# A minibinder along the strand edge of a dihydroneopterin aldolase

The starting design was a 70-residue minibinder against a bacterial protein containing a dihydroneopterin aldolase/epimerase domain.

Target: MEYLRLKGISRRVHIGLGSEKLKRVRIVVDVEMGVDAGEIGKTDDLSKGIDYRELHKEIFEEMDGEYTTIEALGYHIFQRIKDKFSPQHLSVIVKKPYPPLEGEVESAEVEFRL

Starting binder: RRITVRATWRAGGEELVLELELDEEELREVLPAEPFRAFVEAMGASAEAFLREKAELEAYVAEVRRRRAS

Predicted complex (target, then binder):
């Protein structure tokens, strides 16, 4: 089984809605996907159905949405990838970095993994 | 099929972790529930809030499991 990793996908996402829904928060997403090596047995130019560009596209499209919480974003990314690629293994981590200046929270992350 | 939900909070050299292992039915019940929403709010507040809401959420998940097991 081979793993495909897209790490450090960083974008500003609309998080924490309500009347102040204009807050855009920098979120970093890491995705690791385990795929059946038998699909690679077709040539690399014919692709076995896993295309890094398609995976990246699915993640970006989901991050364009609006979410109340980072775990809601993470869950939707997780479900979208699971439904489209049917991976044998999947890990989706969403991270919200905090400024370290005040000694407060440095980071918070949520992982969905199967 | 089981899904692991792991939440990690890091501040001041400390790391606090919540880890839940749920099947899809449990996750569908737990994710929108009040104890989970309260936990997520606590993740950004303080270590004390994190630990308090973690305990409440773990108790809630245990209750959900007991209902399903019977």
């Amino acid at each position: 089984m081979e793993y495909l990793r897209l790490k450090g996908i960083s974008r500003r996402v609309h998080i924490g809605l309500g009347s102040e829904k204009l807050k855009r928060v920098r979120i970093v997403v890491d995705v690791e996907m385990g795929v059946d090596a038998g699909e690679i047995g077709k040539t690399d130019d014919l692709s076995k159905g896993i295309d890094y560009r398609e995976l990246h596209k699915e993640i970006f499209e989901e991050m364009d949405g609006e979410y109340t919480t980072i775990e809601a974003l993470g869950y939707h990314i997780f479900q979208r990838i699971k439904d489209k690629f049917s991976p044998q293994h999947l890990s989706v981590i969403v991270k919200k970095p905090y400024p370290p200046l005040e000694g407060e929270v440095e980071s918070a992350e949520v992982e969905f993994r199967l | 099929r089981r899904i692991t939900v792991r939440a990690t909070w890091r501040a001041g050299g400390e790391e606090l972790v919540l880890e839940l292992e749920l099947d899809e039915e449990e996750l569908r019940e737990v994710l929108p529930a009040e104890p989970f929403r309260a936990f997520v709010e606590a993740m950004g507040a303080s270590a004390e809030a994190f630990l308090r809401e973690k305990a409440e959420l773990e108790a809630y998940v245990a209750e959900v499991r007991r209902r399903r097991a019977s």

The binder's first strand lay along the target's last, with backbone hydrogen bonds from T4, R6, T8 and R10 to the target's R113, E111, E109, S107 and E106. Two binder helices covered the neighboring surface, including the target's E71 and Y75. All structures and outcomes here come from prediction, not from experiment.

## Helix 2 and the paired strand

The first trial was G44E, in binder helix 2, where glycine had only grazed the target's Y98 and V105. It was computed to be favorable and became the parent sequence. The glutamate lay against the target's K96 and formed a salt bridge with it. That pairing could have helped, but so could simply removing a flexible glycine from a helix.

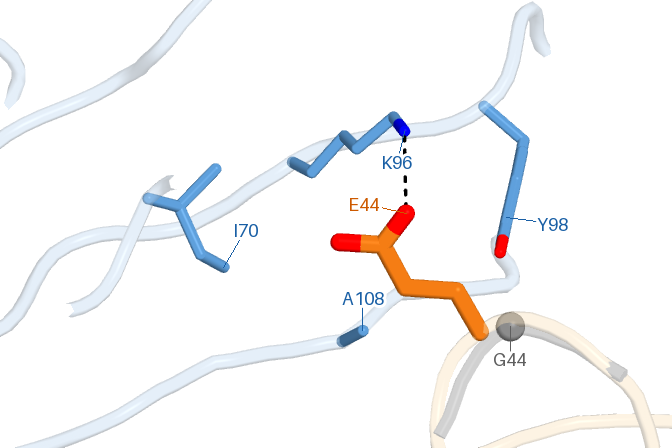
G44E, with the old side chain in gray, the new one in orange, and the target's I70, K96, Y98 and A108 in blue. These views use one predicted model apiece and draw its polar contacts as dashes; the text follows the consensus of the predictions, so the two can differ.

Next came T4V, in the first strand. The threonine rested against the target's R113 and shared a backbone hydrogen bond with it. The ranking hardly moved, and T4 stayed. Valine, similar in size and also branched, kept both interactions, suggesting that the hydroxyl contributed little.

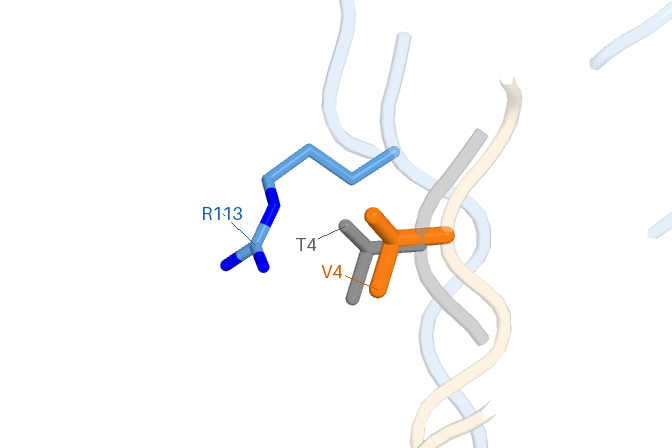
T4V beside the target's R113.

## Helix 3

L51E replaced a helix 3 leucine that had no lasting contact with the target. The calculation was indifferent, so the parent sequence stood. Glutamate did not reach the target either, although the binder's L31 picked up a contact with the target's E71.

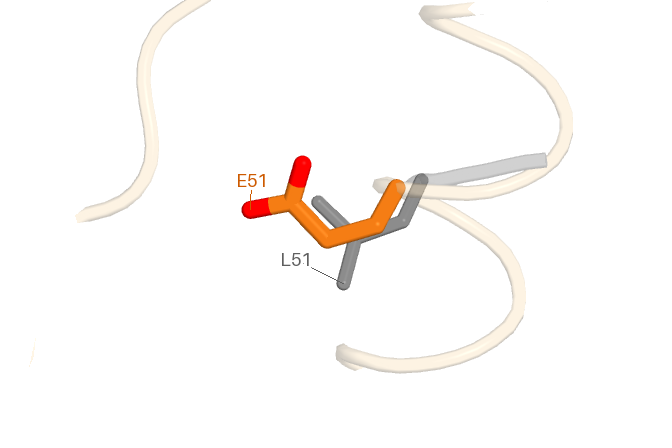
L51E, with no target residue near enough to show.

K54A, in the same helix, shortened a lysine that also lay clear of the target. It ranked better and was carried forward. Alanine made no contact, and the L31 contact with E71 had also appeared in the neutral L51E trial, so the interface does not explain the gain. Alanine's preference for helices is one possible cause.

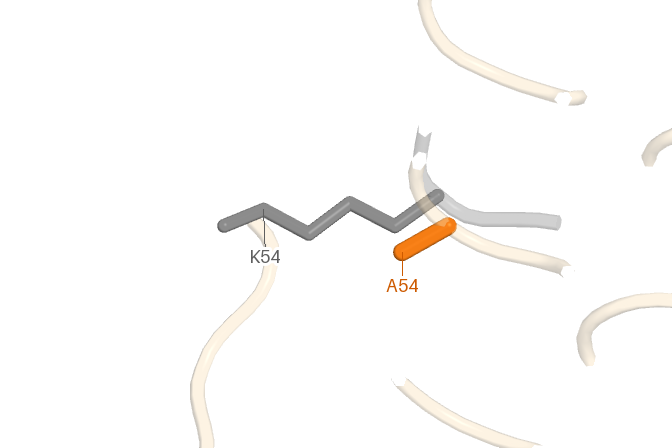
K54A, which has no target residue close by.

## The strand's end and the flanking helices

R10E reversed a charge at the end of the first strand. The arginine had made backbone hydrogen bonds to the target's E106 and S107 and a salt bridge to E109. The mutant was a poorer predicted binder and was dropped. Of those interactions only the S107 bond survived, and the binder's T8, L31 and E44 each lost a contact. A negative charge probably sat badly on such an acidic stretch of the target.

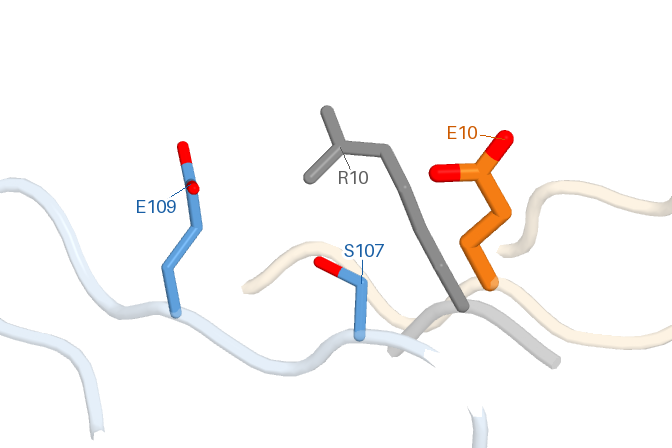
R10E with the target's S107 and E109.

E44A returned to helix 2, where the glutamate now touched the target's K96 and Y98, with a salt bridge to the first and a hydrogen bond to the second. It ranked about level with the parent sequence, which kept E44. Alanine retained only a contact with Y98. The salt bridge therefore looked dispensable, and the earlier gain more likely came from replacing glycine with a residue suited to a helix.

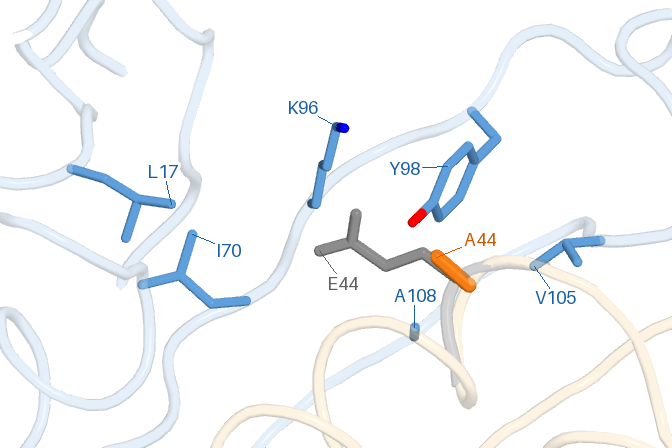
E44A among target residues including K96, Y98 and V105.

In helix 1, R28F put an aromatic ring in place of an arginine that brushed the target's Y75. It was disfavored by the calculation and discarded. The phenylalanine found no stable partner, and the binder's E44 lost its packing against K96. A hydrophobic ring may have been a poor fit where it had nothing to cover, though the contacts give no firm explanation.

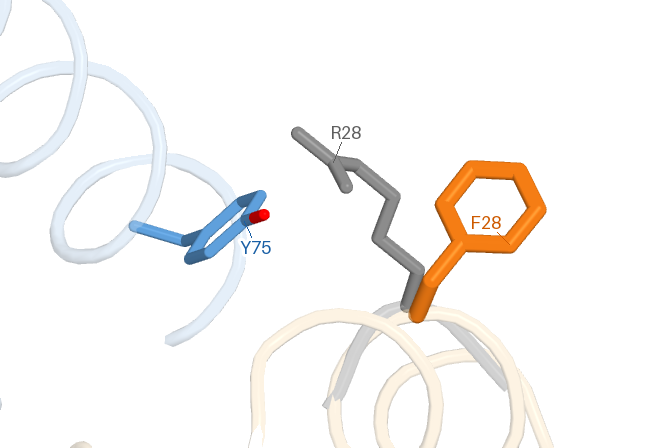
R28F near the target's Y75.

R6Y+R10N changed both arginines within the paired strand. R6 had bonded through its backbone to the target's E111, while R10 held E106, S107 and E109. The pair ranked far worse and was not kept. The model could no longer place the binder with confidence, leaving no new contacts to interpret. Removing two positive charges opposite an acidic strand was a plausible cause, but this trial could not separate the mutations.

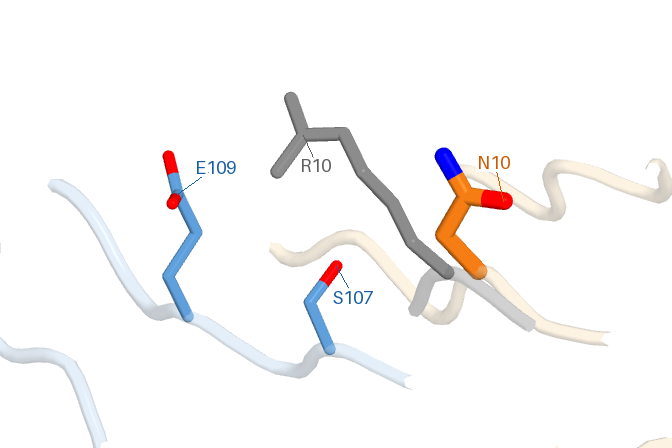
The R10N half of the double mutation, with the target's S107 and E109.

E41P altered a helix 2 glutamate that lightly touched the target's L17. It was predicted to impair binding, and the parent sequence was retained. Proline made no consistent target contact. Because it cannot donate a backbone hydrogen bond, it probably disturbed the helix carrying the binder's V40, M43 and E44.

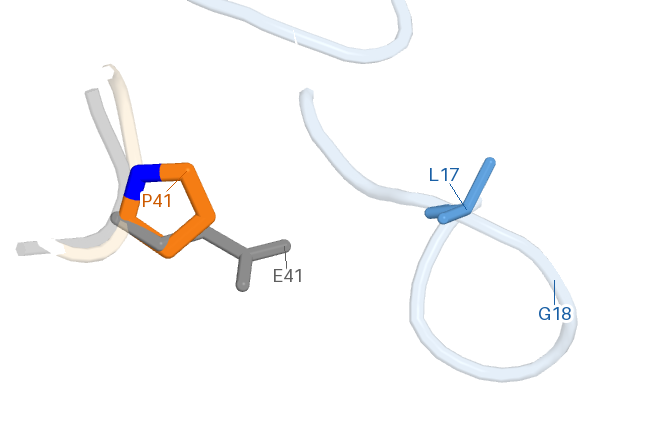
E41P near the target's L17 and G18.

## Around the target's V110 and E71

A7F enlarged a first-strand alanine that only just reached the target's E109 and V110. It was predicted to improve binding and joined the parent sequence. The ring settled against V110, plausibly filling hydrophobic space that alanine had left open. Other contacts shifted: the binder's R1 gained a hydrogen bond to the Q88 backbone and V40 met T69, while L31 lost E71 and F112, and M43 lost A108.

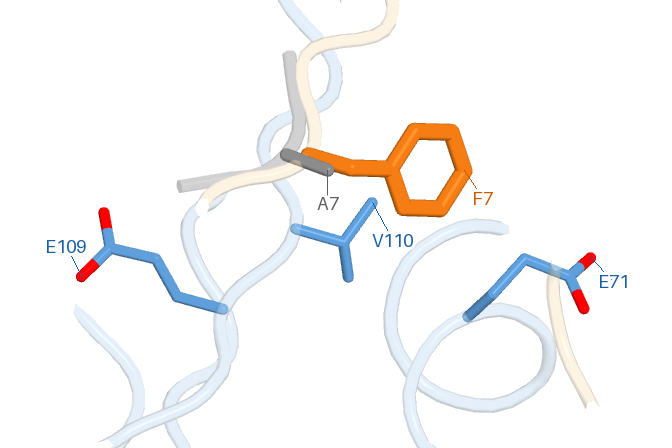
A7F with the target's E71, E109 and V110.

F36M+E41Q made two changes in helix 2. F36 had leaned on the target's E71, whereas E41 by now had no regular partner. The combination was a better predicted binder and became the parent sequence. Methionine only skimmed E71 and glutamine stayed clear of the target, but L31 and M43 regained the contacts lost with A7F. The V40 contact with T69 and the E44 hydrogen bond to Y98 disappeared. A flexible methionine may have eased packing after the arrival of F7, or losing a negative charge may have helped. Neither mutation was tested alone.

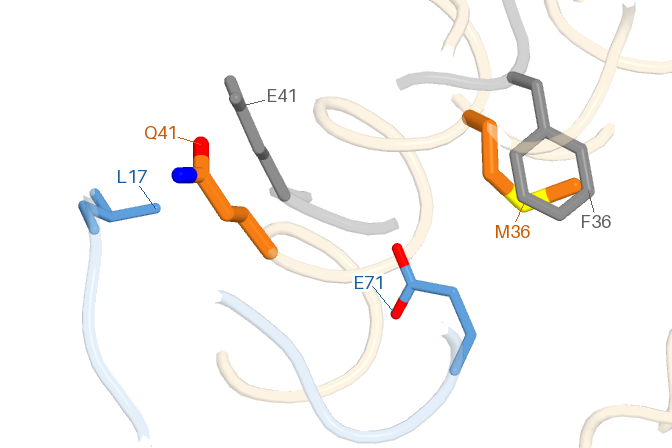
F36M+E41Q with the target's L17 and E71.

## Along the paired strand

R10E was tried on this updated parent sequence, where arginine still bonded to the target's E106 and S107 and paired with E109. It was computed to be unfavorable again, and R10 remained. This time glutamate kept both backbone bonds and added a hydrogen bond to S107, but it lost the salt bridge and sat close to the negatively charged E106. With the strand pairing intact, repulsion was the likelier explanation.

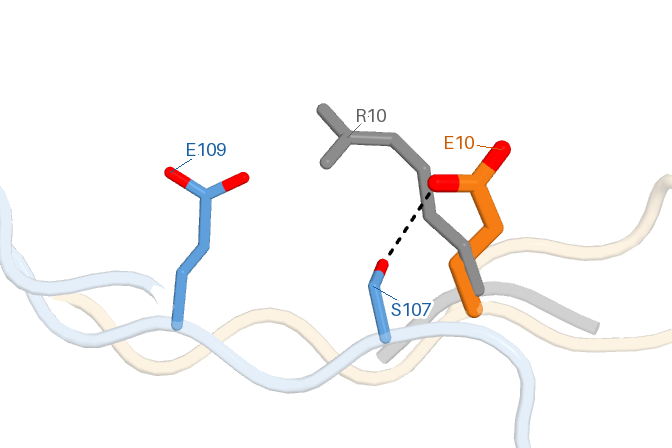
R10E in the updated binder, beside the target's S107 and E109.

T4V was also repeated, with threonine still lying along the target's R113. The calculation showed no real preference, so the mutation was left out. Valine again preserved the packing and the backbone bond, and elsewhere E44 recovered its hydrogen bond to Y98. Either branched side chain appeared to serve.

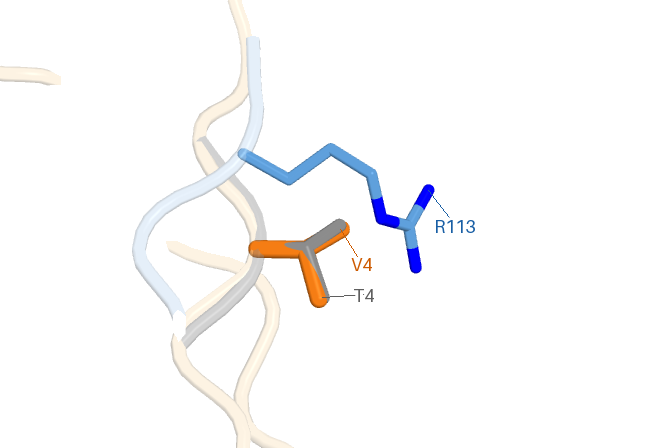
T4V in the updated binder, next to the target's R113.

F7V swapped the ring resting on the target's V110 for a smaller hydrophobic group. It ranked worse, and phenylalanine was retained. Valine still touched V110, while the binder's M43 shifted from the target's A108 to I70. Together with the alanine comparison, this suggested that the site rewarded bulk, beyond merely reaching V110.

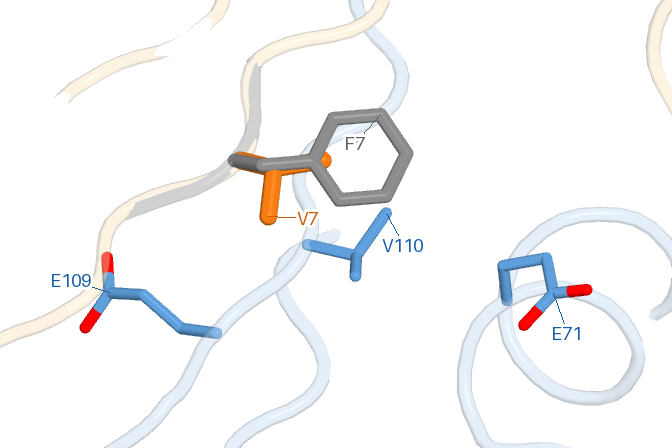
F7V with the target's E71, E109 and V110.

R10N, now alone, put a neutral residue in place of the arginine engaging the target's E106, S107 and E109. Predicted binding was essentially unchanged, and the parent sequence stood. Asparagine gave up the salt bridge and the E106 backbone bond, but kept the S107 backbone bond and added another hydrogen bond there. The binder's W9 moved from V105 to Y98, E106 and S107, perhaps compensating. Position 10 thus seemed to tolerate losing its positive charge, though not gaining a negative one. This also pointed toward R6Y in the earlier double mutation, although the parent sequence had since changed.

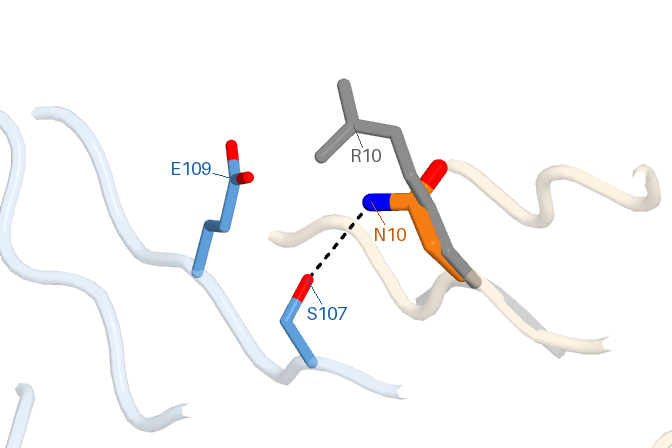
R10N alone, with the target's S107 and E109.

R6E reversed the charge of the arginine whose backbone bonded to the target's E111. It was strongly disfavored by the calculation and was dropped. The backbone bond persisted, but the new carboxylate sat close to that of E111, probably causing repulsion in the middle of the paired strand. Arginine had shown no steady salt bridge there, so any benefit from its charge may have acted at longer range.

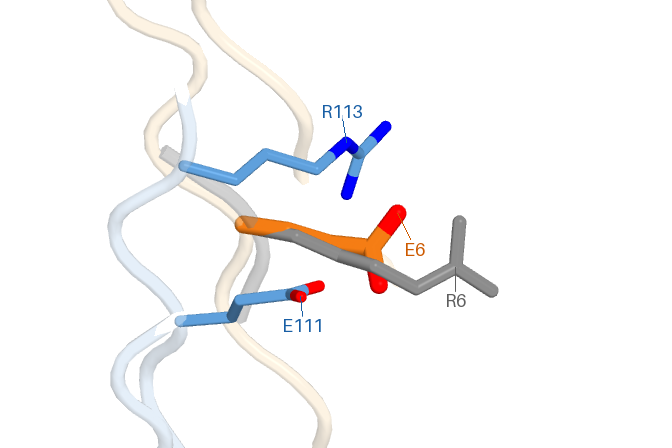
R6E with the target's E111 and R113.

## The whole interface

The best design carried A7F+F36M+E41Q+G44E+K54A. It ranked far better than the start, with a confidently predicted interface.

Final binder: RRITVRFTWRAGGEELVLELELDEEELREVLPAEPMRAFVQAMEASAEAFLREAAELEAYVAEVRRRRAS

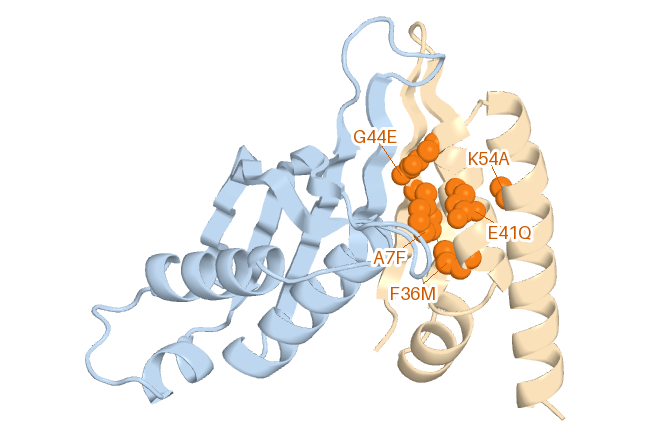
The final complex, with the target in pale blue, the binder in pale orange and the mutated side chains as orange spheres.

For this target, the predictions favor a binder strand that pairs through positions 4, 6, 8 and 10 with the target's E106 to R113. Its side chains should suit that acidic edge: arginine at 6, arginine or asparagine at 10, and threonine or valine at 4. On the strand's other face, they favor a bulky phenylalanine at 7 against the target's V110. The binder's I3, V5 and W9 met F78, F112 and V105, while L27, L31, V40 and M43 covered Y75, F112, E71 and A108, though none of these was varied.

In the helices, the predictions favor glutamate or alanine over glycine at 44, alanine over lysine at 54, and M36 together with Q41. They argue against proline at 41, phenylalanine at 28, a small side chain at 7, and glutamate at 10 or especially at 6.